Mutating a minibinder against a MerR-type helix-turn-helix protein

The target is an HTH merR-type domain-containing protein from the Parcubacteria group.

Target sequence: MGNGYVTIKSAAEILNISSETLRNWDKSGKLKARRDKKGYRIYNISELELFATKNKMRRTKSKISLIKD

Starting binder: SLMADLIDAFQDAVRRFRRLRRLGLRASIDDLVDLLDAVEALIRENERILREAERRGRPSDRRDRRTLRFMIREFKKIRRDVKRMIREVKRANQ

Predicted starting complex, target first:
């Protein structure tokens, strides 16, 4: 998988869904997030792309700020 | 160190809280929910670490235990306030 992480806001833009949906999916196990040292949800960009492909989701191509760390 | 990381996370949460508080009713519900979710995770993590430190009971960790208790108390105040702010912004947007 890739090694870049994005914020929940960026993940929501990539998948063209709401951040609330992503939080619910993390809670249910449908798409698990990791957490950074400050407690915020972060998502691996390769895992997002794989998830979108497996679920046949339409995506927007957006400018993405990767999380350094 | 672990304590340095926890203190940094605490300071970041306080800075974010103060920024959102200054915005008042213009604060984004999404940003408030993000902060709330992060604060709840930090409370769980800090409480876990404190329980481990209390179980060990080392005199050398006394300052760390005190700092953890302080940060947890402050996180809980922030949690309460952010929950109130979310309700207020939602009411204003109805």
């Amino acid at each position: 998988m890739g090694n870049g992480y994005v914020t929940i806001k960026s993940a929501a833009e990539i998948l063209n869904i709401s951040s609330e949906t992503l939080r619910n999916w993390d809670k249910s196990g449908k798409l698990k997030a990791r957490r950074d040292k400050k407690g915020y949800r972060i998502y691996n960009i390769s895992e997002l792309e794989l998830f979108a492909t497996k679920n046949k989701m339409r995506r927007t191509k957006s400018k993405i700020s990767l999380i350094k760390d | 160190s672990l304590m340095a990381d926890l203190i940094d996370a605490f300071q970041d949460a306080v800075r974010r809280f103060r920024r959102l508080r200054r915005l008042g009713l213009r604060a984004s519900i999404d940003d408030l929910v993000d902060l709330l979710d992060a604060v709840e995770a930090l409370i769980r993590e800090n409480e876990r670490i404190l329980r481990e430190a209390e179980r060990r009971g080392r005199p050398s960790d006394r300052r760390d235990r005190r700092t953890l208790r302080f940060m947890i108390r402050e996180f809980k105040k922030i949690r309460r306030d952010v929950k109130r702010m979310i309700r207020e912004v939602k009411r204003a947007n109805q």

Every structure here, and every gain, loss or tie in binding, is computed rather than measured.

The first trial, V33D, is likely a setback against the starting design, our initial baseline. The binder's V33 rests against the target's R23, and aspartate turns that contact into a salt bridge. The binder's D30 and D34 already pair with this arginine, so a third acid may add little while giving up nonpolar packing.

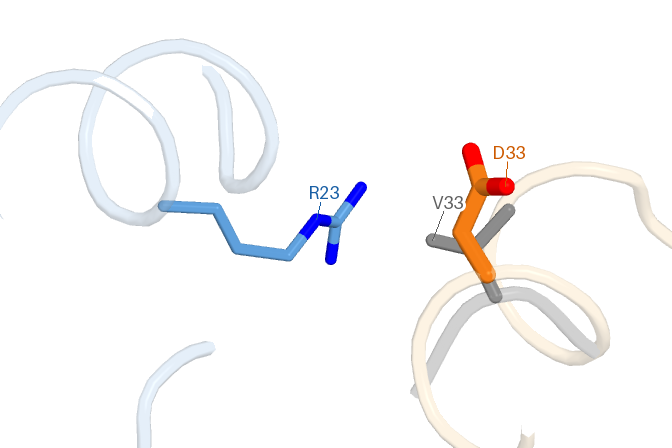
V33D beside the target's R23, with the old side chain in gray, the new one in orange and target residues in blue. Each close-up shows one of several predicted models, with close polar atoms joined by dashes; the discussion ignores those that don't recur across predictions.

Following D8E, predicted binding is about the same, and the baseline stays. D8, on the binder's first helix, only grazes the target's K38, and the longer glutamate finds no lasting partner. The binder's R16 also ends up near that like-charged lysine, without apparent cost.

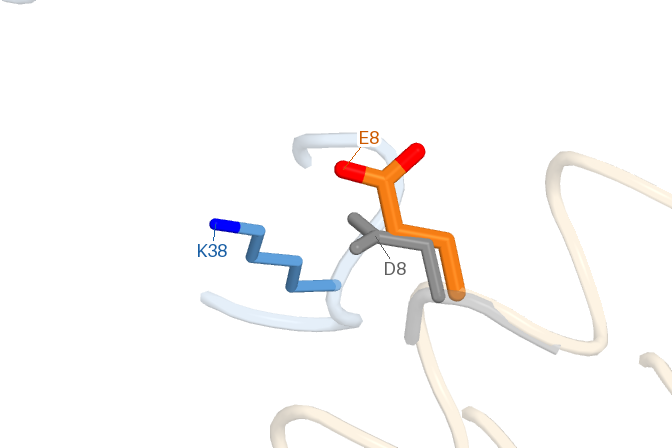
D8E and the target's K38.

The D34Y change sharply decreases the binder's predicted affinity. D34, on the second helix, forms a salt bridge with the target's R23. With tyrosine there, the binder docks differently and the ring lies against the target's K37. That suggests the charge pair helps set the original orientation.

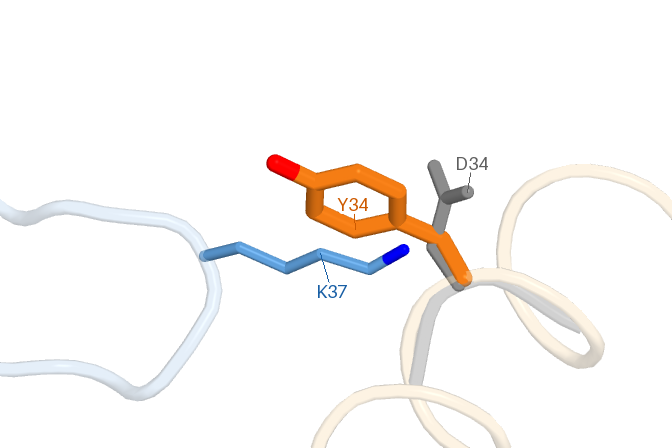
D34Y and the target's K37, with the old binder laid onto the new pose.

With D5T, the binder likely ranks alongside the baseline, which stays in place. D5, early in the first helix, both packs against the target's K37 and pairs with its charge. Threonine keeps only the packing, so this salt bridge seems dispensable.

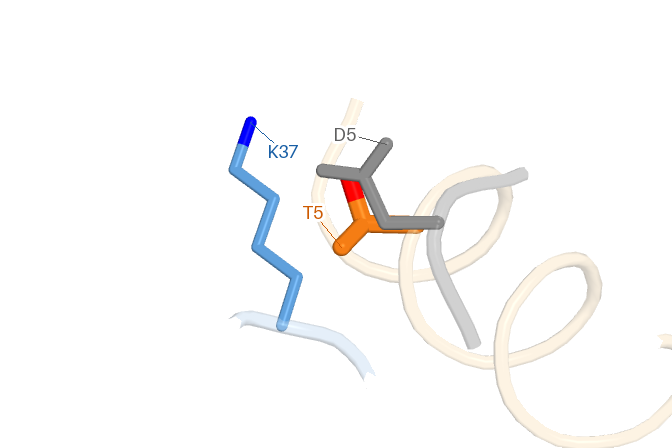
D5T next to the target's K37.

D8N is likely a wash, and is not kept. The neutral amide loses the aspartate's faint touch on the target's K38 and makes no stable contact of its own. Neither length nor charge appears to matter much at binder position 8.

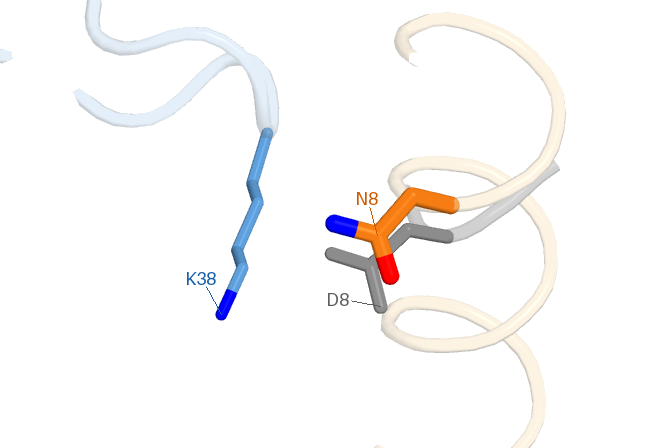
D8N with the target's K38.

Following A41V, predicted binding improves. The binder's A41, on the second helix, packs against R35 in a target strand, and valine reaches the target's G39 as well. Glycine leaves the backbone exposed, so a slightly larger nonpolar group plausibly fills space there.

Other contacts shift too. The binder's D30 gains a backbone hydrogen bond to R23, and its R44 moves clear of the like-charged R35, while its D37 loses a salt bridge to R35 and its L42 leaves G39. A41V joins the baseline.

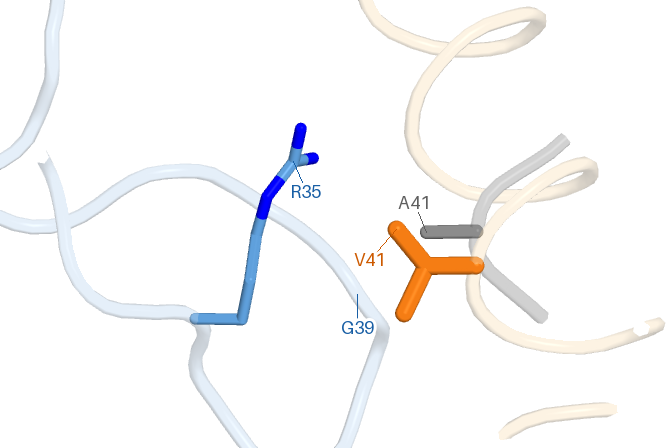
A41V with the target's R35 and G39.

The D30P+A38V change greatly decreases predicted affinity. In the baseline, the binder's D30 holds the target's R23 by a salt bridge and a backbone hydrogen bond, and its A38 lies against the target's G39 and Y40. The variant has no reliably modelled binding position. Proline removes a charge and valine may crowd a close fit, but their effects cannot be separated.

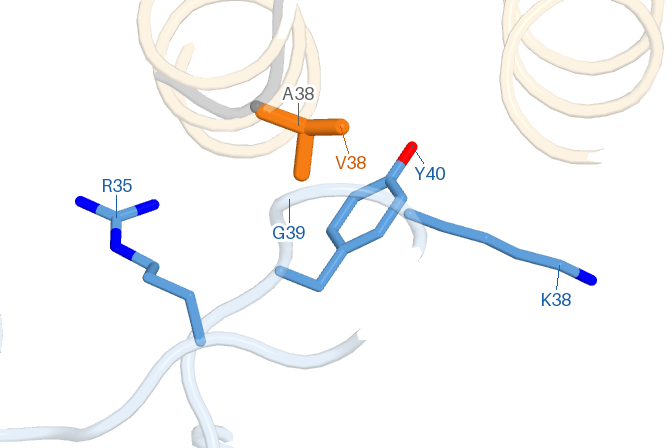
A38V near the target's R35, K38, G39 and Y40, with the variant laid onto the earlier design's pose.

With D37W, the binder likely ranks far below the baseline. The binder's D37 forms a salt bridge with the target's R41, whereas the tryptophan variant cannot be placed with confidence. A bulky, uncharged ring is probably a poor substitute for a small acid on this basic surface.

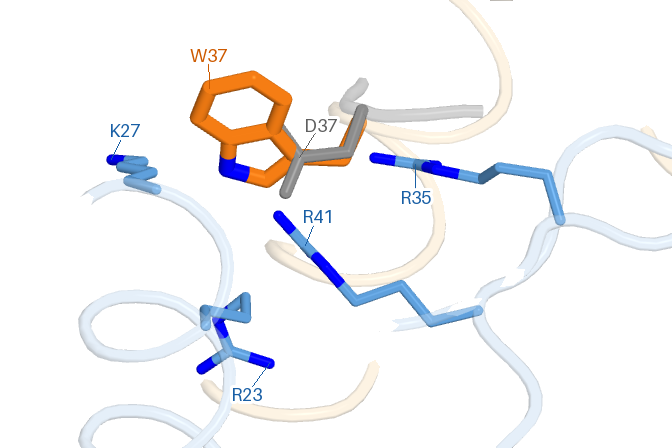
D37W among the target's R23, K27, R35 and R41.

A38G is likely a major setback. The alanine's packing on the target's G39 and Y40 dwindles to a brush with R35 and G39. The binder's D34 also loses contact with Y40, its V41 with G39, and its D30 the backbone hydrogen bond to R23. One methyl group seems to seat much of the helix, though glycine may also make the helix less stable.

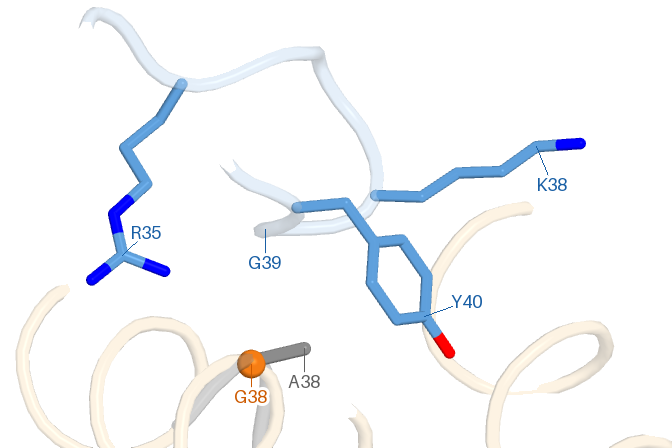
A38G with the target's R35, K38, G39 and Y40.

Following D12N, predicted binding is reduced. D12, on the binder's first helix, packs against the target's K38 and forms a salt bridge with it. Asparagine keeps the packing alone, and the binder's V41 slips off the target's G39. The likely problem is giving up a charge pair with nothing in return.

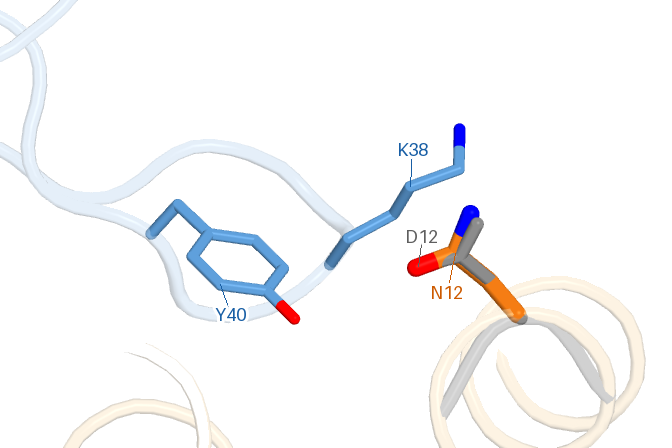
D12N beside the target's K38 and Y40.

The A38H+L42Q change decreases predicted affinity by a wide margin. The binder's A38 and L42 lie a helical turn apart, covering the target's G39 and Y40, and its K38, respectively. With histidine and glutamine, no convincing complex emerges. Extra bulk at the first site or polarity at the second could be responsible.

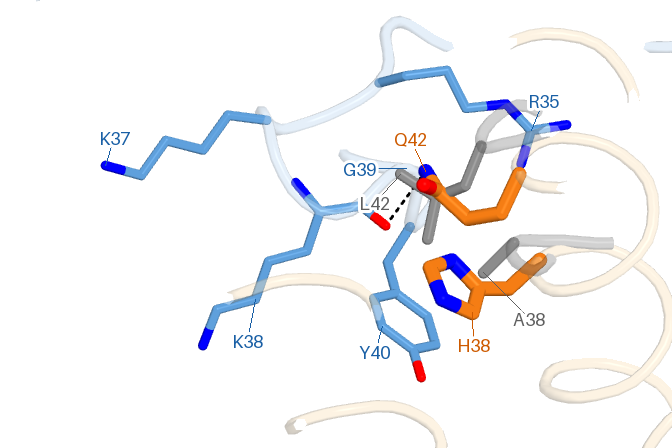
A38H+L42Q near the target's R35, K37, K38, G39 and Y40.

With A38E, the binder likely ranks far below the baseline. The snug contact with the target's G39 and Y40 gives way to an uncertain binding position, despite the positive charges nearby. Taken with the glycine result, this suggests a site with room for a methyl group and little else.

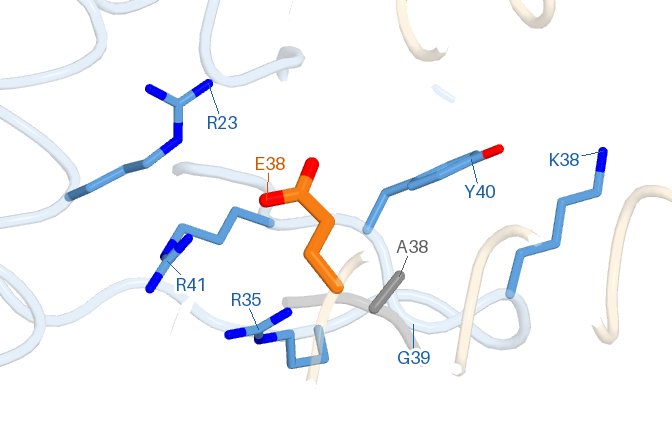
A38E amid the target's R23, R35, K38, G39, Y40 and R41.

A9D is likely another large setback. A9, on the binder's first helix, packs against the target's K38, and the aspartate variant has no dependable docking. An acid beside a lysine sounds attractive, but this spot probably suits a small nonpolar group pressed against the lysine's carbon chain.

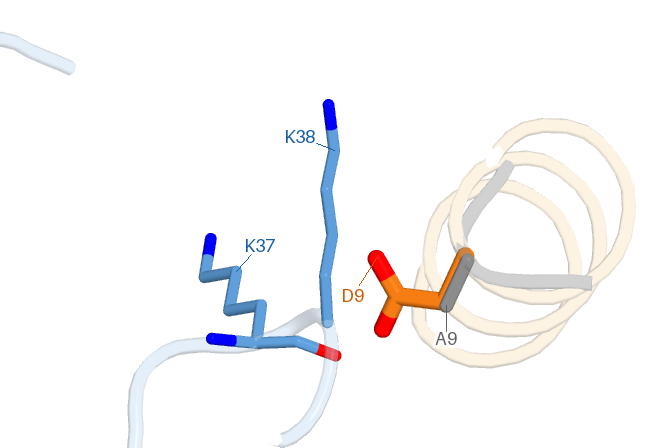
A9D near the target's K37 and K38, with the variant laid onto the earlier design's pose.

Following D30E, predicted binding falls steeply. The longer acid abandons both of D30's links to the target's R23, instead packing on the target's K9 and hydrogen bonding to its S19. The binder's R15 also comes near the like-charged K38, and its V41 loses G39. With the charge unchanged, the aspartate's shorter reach appears to be what matters.

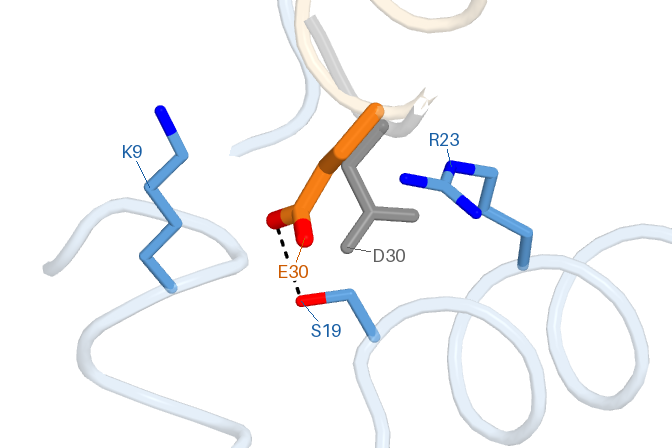
D30E with the target's K9, S19 and R23.

The D12Y change increases the binder's predicted affinity. Tyrosine gives up the salt bridge to the target's K38 but packs against both K38 and Y40. The binder's R16 loses its hydrogen bond and packing with Y40, and its V41 loses G39. Unlike asparagine, the ring offers a broad surface that plausibly more than repays the lost charge. D12Y joins A41V in the baseline.

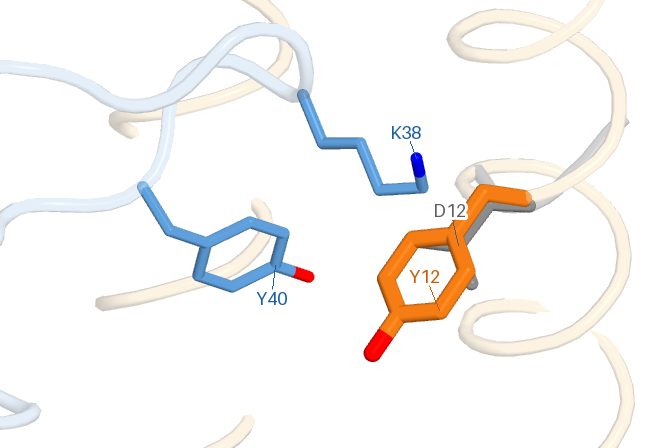
D12Y with the target's K38 and Y40.

With D5E, the binder likely ranks level with the baseline, so the mutation is not kept. Glutamate preserves the packing and salt bridge with the target's K37, and the binder's V41 regains the target's G39. As with threonine, position 5 looks tolerant.

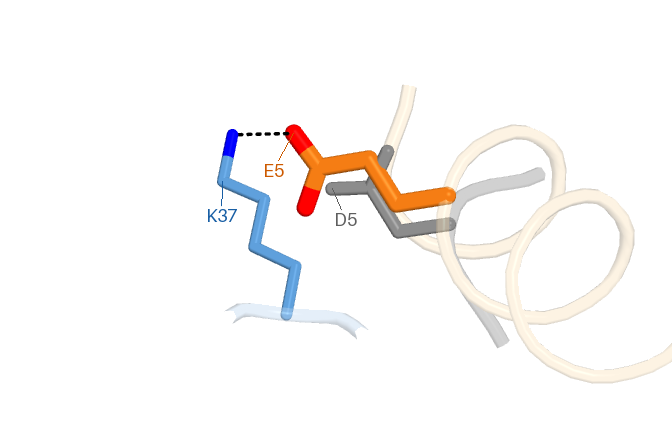
D5E beside the target's K37.

A9T is likely a step backward. Threonine still packs on the target's K38, but the binder's D5 loses both contacts with the target's K37, and its Y12 loses Y40. The branched side chain may nudge the first helix away, consistent with a tight spot that also disfavors aspartate.

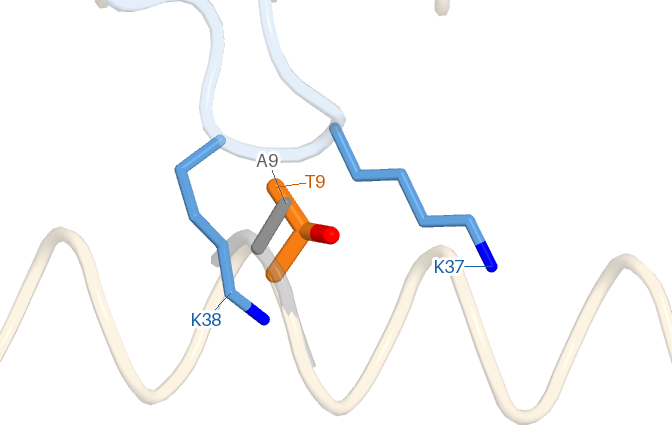
A9T near the target's K37 and K38.

Following R16E+V33P, predicted binding is enhanced. Binder position 16 only skims the target's Y40 before and after, and proline packs on the target's R23 as valine did. The new contacts come from the binder's D37, which adds a salt bridge to the target's K27 and packing on its R41. Glutamate may suit the positive surface, and proline may adjust the start of the second helix, but neither can be credited alone. Both are kept.

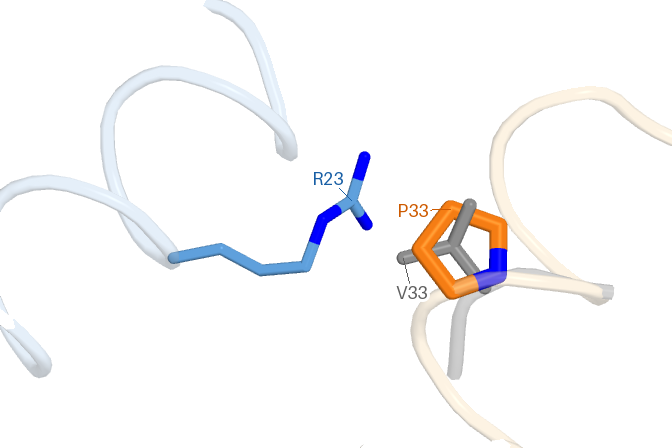
V33P against the target's R23.

The best design is therefore D12Y+R16E+V33P+A41V, which is predicted to bind far better than the start and has a confidently modelled interface.

Final binder: SLMADLIDAFQYAVREFRRLRRLGLRASIDDLPDLLDAVEVLIRENERILREAERRGRPSDRRDRRTLRFMIREFKKIRRDVKRMIREVKRANQ

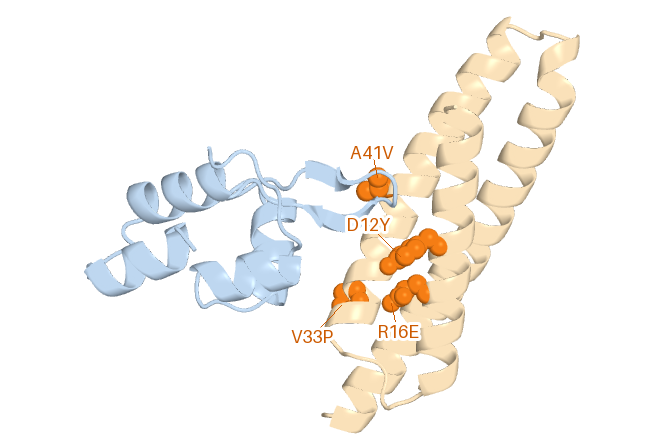
The final complex, with the target in pale blue, the binder in pale orange and the side chains that differ from the start as orange spheres.

For this target, the predictions favor well-placed acids alongside a closely fitted nonpolar patch. The binder's second helix supplies the acids: D30 and D34 for the target's R23, and D37 for its K27 and R41. The binder's D31 also pairs with the target's K9, though it is never varied.

The patch covers the target's R35 and K38 through Y40. Here the predictions favor alanine at binder positions 9 and 38, valine at 41 and tyrosine at 12, with L42 resting on the target's K38. Position 33 does well with nonpolar packing on R23, while positions 5 and 8 tolerate the substitutions tried.

The predictions argue against aromatic rings in place of the binder's D34 or D37, a longer acid at 30, enlarging either close-packed alanine, or trimming A38 to glycine. Nor do they reward negative charge everywhere: despite the target's lysines and arginines, acids at binder positions 9, 33 and 38 all lower predicted binding.